Shaping a nanobody loop against a DUF3143 protein

A binder at this site must cover nonpolar side chains while accommodating both positive and negative charges close by. Burying a greasy surface is usually favorable, but stripping water from a charged group is costly unless a partner takes its place. The target is a DUF3143 domain-containing protein from Cyanobacteriota, and the binder is a nanobody (VHH). All structures and outcomes here are computed, and every judgment of binding rests on a predicted score for the interface, with no measurement behind it.

Target sequence: MNFPSADTPLYNHPLPLIEEWLDNLGCKQDPEELHCWSIETPQWQAKIALDVEEITVSYLNAGDNNGDLTRSFPYSLSREDIEAAVFSGP

Starting nanobody: QVQLQESGGGLVQAGGSLRLSCAASGRTSSLYAMGWFRQAPGKEREFVATVNWSDGSTVYADFVKGRFTLSRDNAKNMVYLQMNSLKPEDTAVYYCGARSYYASSYHYELYDYWGQGTQVTVSS

Residues are numbered sequentially along each chain, without an antibody numbering scheme. The nanobody uses its CDR3 loop to meet a target strand running from Arg71 to Pro74, the loop residue Leu77, and a helical stretch that includes Asp81, Ala84, Ala85 and Ser88. Every replacement is in CDR3, and each trial is compared with the baseline, the best design up to that point.

What happens when E109D shortens an acidic side chain on the binder? The result is a large predicted gain, and it becomes the baseline. Glu109 rests against the target's Pro74, and Asp109 does the same, carrying the same charge on a chain one carbon shorter. The less flexible residue may fit more neatly, but this unchanged contact does not explain so large an effect.

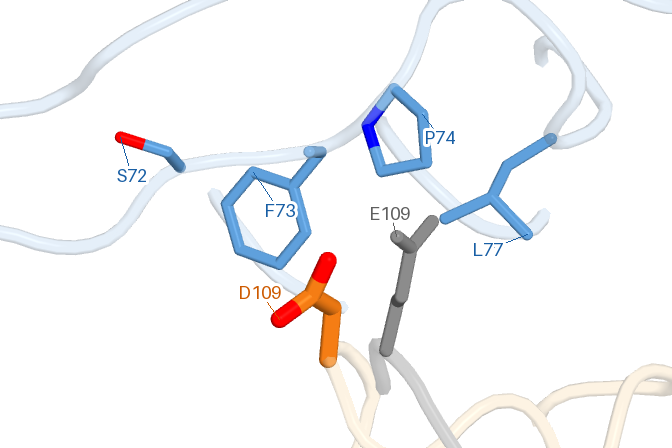
E109D beside target Ser72, Phe73, Pro74 and Leu77, with the old side chain in gray, the new one in orange and the target's residues in blue. These views use one predicted model apiece and draw its polar contacts as dashes; a bond that most other predictions lack is treated as absent in the text.

How does Y101M, which trades a ring for a flexible chain, compare? It is inferior by the score. In the current baseline, the binder's Tyr101 lies against Ala84, Ala85 and Ser88 on the target helix. Met101 keeps Ala85 but otherwise turns to Arg71 and Phe73, while the binder's Ser100 gains a hydrogen bond to Arg71. A flat ring probably covers the small helix residues better.

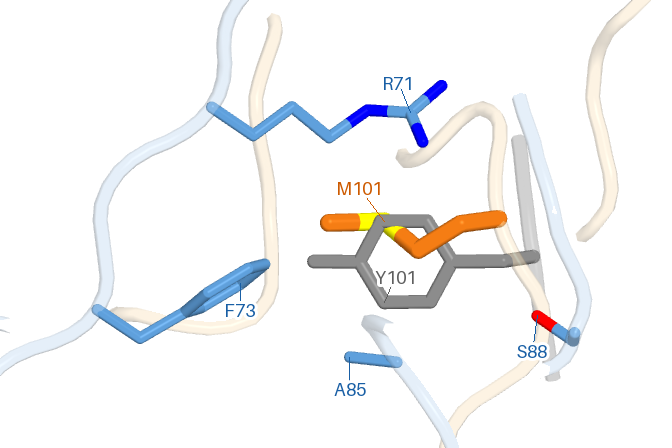
Y101M with target Arg71, Phe73, Ala85 and Ser88, the old binder laid onto the new pose.

What does A103R do to the interface? It brings a large predicted loss. The binder's Ala103 sits against the target's Asp81, so an arginine might seem to offer a salt bridge. Yet the variant cannot be placed on the target with confidence. There may be too little room for it, though no reliable contacts are available to check.

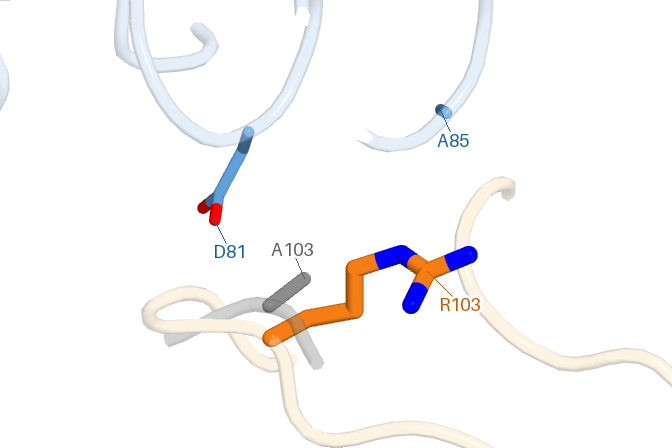
A103R with target Asp81 and Ala85.

What follows when S104A removes a hydroxyl? The score marks the variant as inferior. The binder's Ser104 hydrogen-bonds to the target's Asp81 through both backbone and side chain, and Ala104 keeps only the backbone bond. Binder Ser100 gains a bond to target Arg71, but that apparently does not make up for leaving the carboxylate with one less donor.

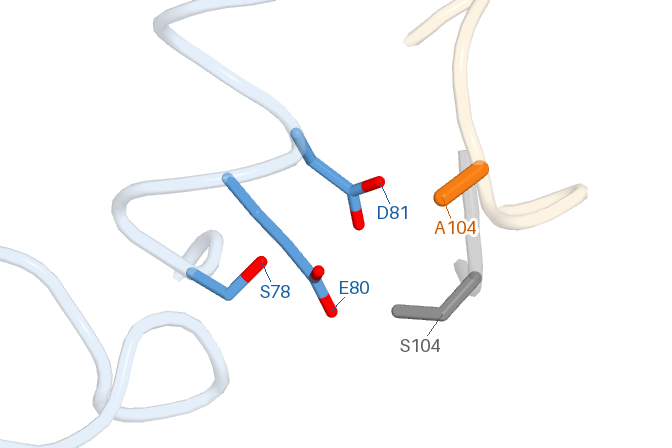
S104A with target Ser78, Glu80 and Asp81.

How does the design respond to a negative charge from Y101E? The predicted loss is large. The binder's Tyr101 covers target Ala84, Ala85 and Ser88, whereas the glutamate variant yields no trustworthy binding arrangement. That mostly nonpolar patch plausibly offers a carboxylate little in return for the water it would shed.

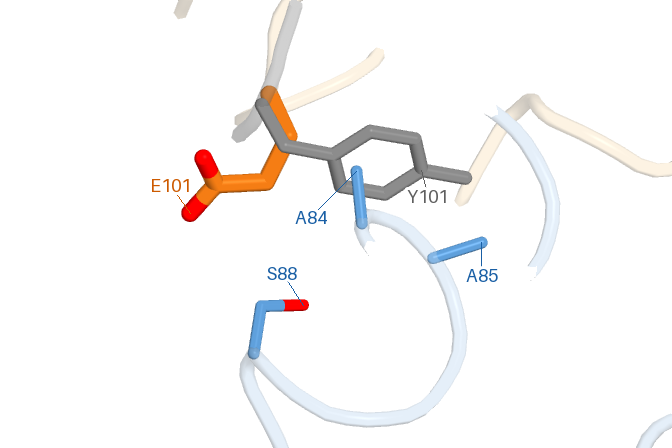
Y101E with target Ala84, Ala85 and Ser88.

Where does D112P leave the design? It is superior by the score and is carried forward. The binder's Asp112 lies against the target's Arg71 and forms a salt bridge with it, while Pro112 only grazes that residue. Exposed salt bridges often contribute little because water competes for both charges. Proline also restricts the backbone, which may hold the loop in a useful shape.

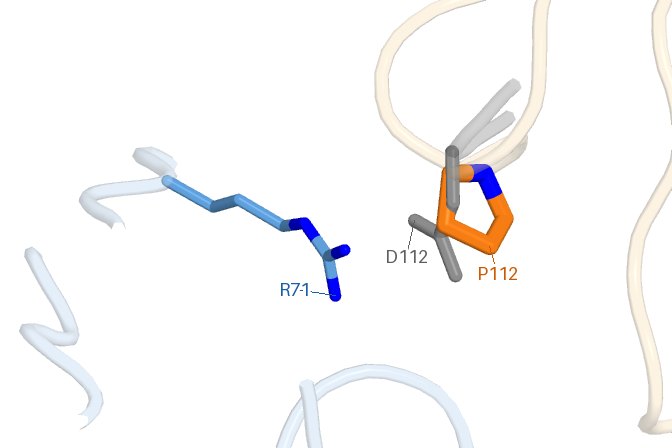
D112P with target Arg71.

What is the effect of Y101F, which keeps the ring without its hydroxyl? A predicted gain follows, and the baseline takes it up. The binder's Phe101 covers the same target residues as the tyrosine: Ala84, Ala85 and Ser88. Taken with the methionine and glutamate results, this suggests that the patch suits a nonpolar aromatic ring and has little use for a polar tip.

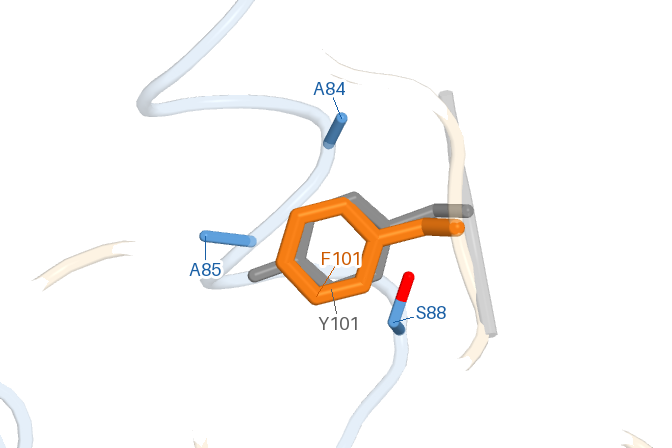
Y101F with target Ala84, Ala85 and Ser88.

How does Y113L fare at the end of the loop? By the score it is far inferior. The binder's Tyr113 makes only glancing contact with Pro90, the last residue of the target chain, and Leu113 has no lasting contact with the target. So light a touch hardly accounts for the drop, and the tyrosine may also support the loop's own structure.

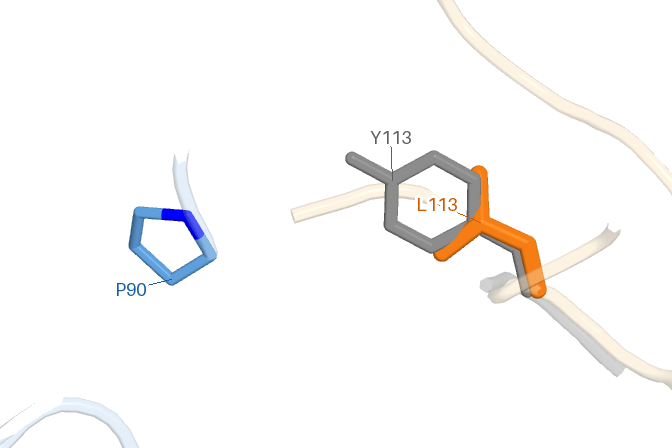
Y113L with target Pro90.

What comes of placing a positive charge near the target's Asp81 with S105K? A large predicted loss results. The binder's Ser105 makes a backbone hydrogen bond to Asp81, but Lys105 merely brushes it. Binder His107 also loses contact with target Pro74, although binder Tyr113 gains a hydrogen bond to the backbone of target Pro90. The long side chain seems to disturb how the loop sits.

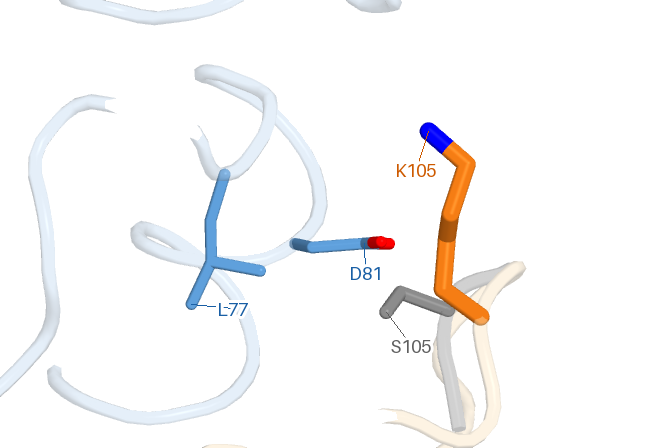
S105K with target Leu77 and Asp81.

And how does the neutral amide of S105Q perform there? This variant is inferior by the score, though less severely. The backbone bond from the binder's Ser105 to target Asp81 disappears, and Gln105 finds no stable partner on the target. The binder's Ala103 and His107 also part from Asp81 and Pro74, respectively. Since glutamine is uncharged, size is probably part of the difficulty.

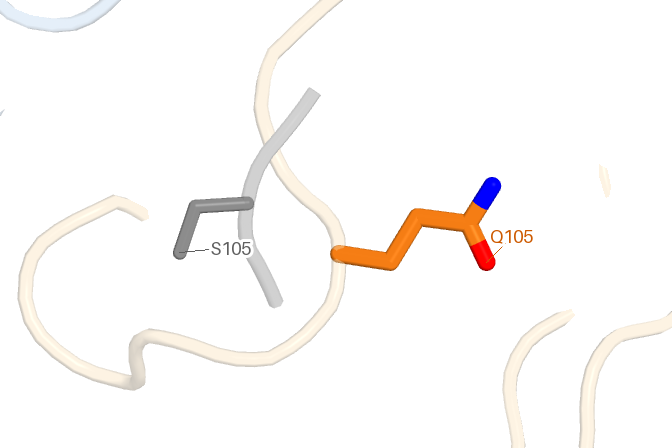
S105Q with the old binder laid onto the new pose and no target residue near enough to draw.

What does Y108K change? It gives a predicted gain and joins the baseline. Neither the binder's Tyr108 nor its replacement Lys108 touches the target consistently, so the contacts leave this result unexplained. Lysine may suit an exposed position, or its charge may be drawn from a distance to the acidic target.

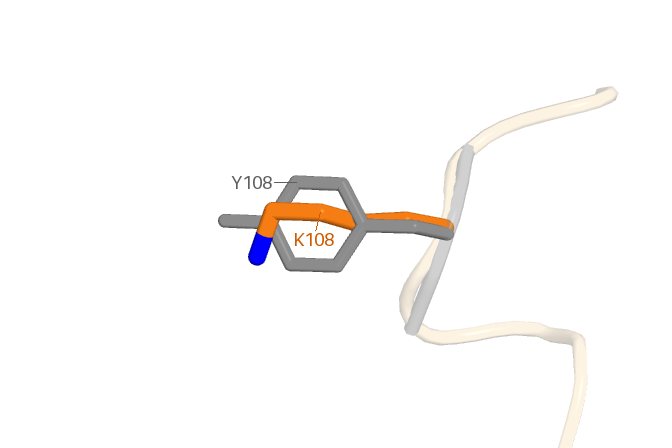
Y108K, with no target residue close enough to appear.

How does arginine behave when introduced by S105R? The design is far inferior by the score. Arg105 preserves the backbone hydrogen bond that the binder's Ser105 makes to target Asp81, but it adds no salt bridge. Meanwhile, binder His107 loses target Pro74 and binder Leu110 loses target Phe73. All three longer residues tried here cost the Pro74 contact, which suggests that a small one lets the rest of the loop settle.

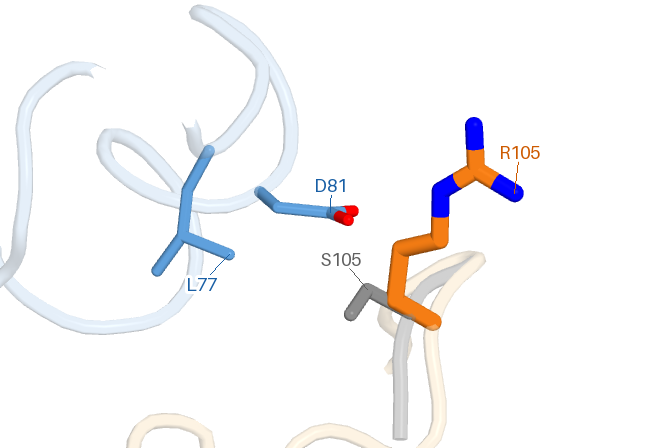
S105R with target Leu77 and Asp81.

What happens when S104G removes a side chain altogether? The prediction is a large loss. Like alanine, glycine at binder position 104 retains the backbone bond to target Asp81 and gives up the serine's side-chain bond. The steeper drop may reflect the extra backbone freedom of glycine, which makes a loop harder to hold in place.

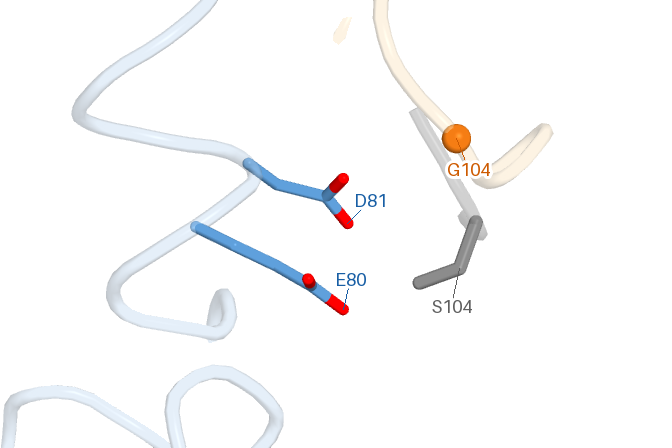
S104G with target Glu80 and Asp81.

What difference does the smaller ring of Y102H make? The score is essentially level, so the baseline keeps its tyrosine. Both Tyr102 and His102 on the binder only skim the target's Ala84, as might be expected of a peripheral position. The side-chain bond from binder Ser104 to target Asp81 is also lost here, a caution that this bond alone may not explain the preference for serine.

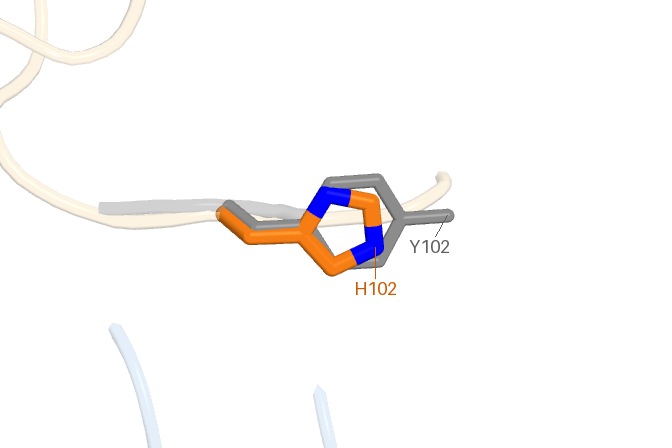
Y102H, with no target residue within drawing range.

How does the more hydrophobic side chain of H107M compare? It comes out inferior by the score. The binder's His107 touches both Pro74 and Leu77 of the target, whereas Met107 reaches only Leu77. Rings often stack well against proline, so shape may matter more here than added hydrophobicity.

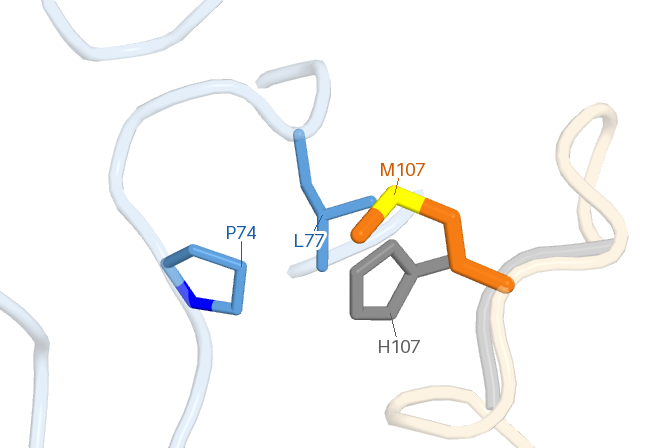
H107M with target Pro74 and Leu77.

What happens when P112D returns aspartate to the current baseline? The outcome is a large predicted loss. The binder's Pro112 by now rests against target Arg71, and Asp112 restores the salt bridge in its place. The pose shifts: binder Ser100 bonds to Arg71, binder Phe101 leaves target Ala84 and Ser88 for Arg71 and Phe73, and binder Ala103 loses target Asp81. The pairing with Arg71 appears to draw the loop toward the strand at the expense of the helix.

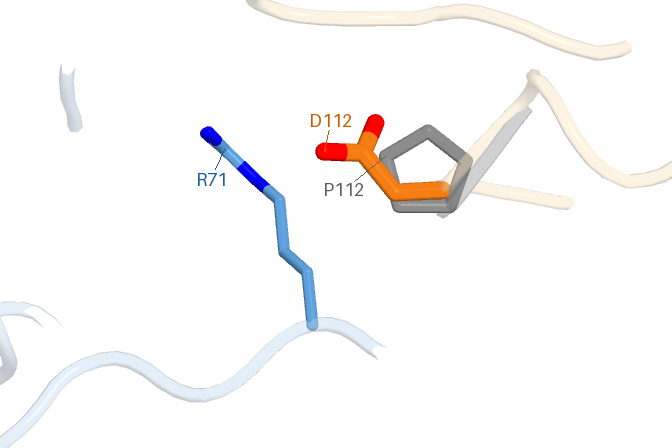
P112D with target Arg71, the old binder laid onto the new pose.

The best design overall carries Y101F, Y108K, E109D and D112P. It is far superior to the starting nanobody by the score, and its interface is predicted with confidence.

Final nanobody: QVQLQESGGGLVQAGGSLRLSCAASGRTSSLYAMGWFRQAPGKEREFVATVNWSDGSTVYADFVKGRFTLSRDNAKNMVYLQMNSLKPEDTAVYYCGARSFYASSYHKDLYPYWGQGTQVTVSS

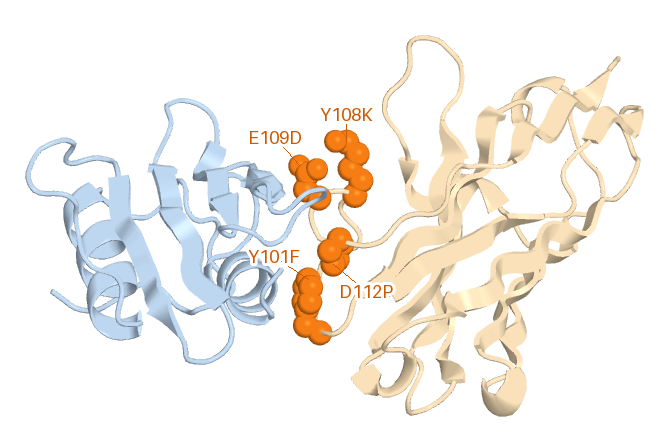
The whole final complex, with the target in pale blue, the binder in pale orange and the side chains that differ from the start as orange spheres.

The predictions favor a loop that covers the target's helix and strand together. On the helix, they favor a nonpolar aromatic ring at binder position 101, over target Ala84, Ala85 and Ser88. Around target Asp81 they favor small residues: Ala103 for close contact, and Ser104 and Ser105 for hydrogen bonds.

Toward the strand, the favored binder residues are His107, spanning target Pro74 and Leu77, the short Asp109 beside Pro74, and Pro112 against Arg71. Binder Leu110, never replaced, contacts target Phe73, Leu77 and Asp81. Tyrosine is preferred to leucine at 113, where it hydrogen-bonds to the backbone of target Pro90 in the final model. Lysine is favored at 108 without direct contact, and 102 accepts tyrosine or histidine.

The predictions argue against long side chains at 103 or 105, alanine or glycine at 104, and giving up the rings at 101, 107 or 113. They also discourage choosing a residue simply for its opposite charge, since basic residues near target Asp81 and an aspartate facing Arg71 all score below the uncharged alternatives that the final design carries.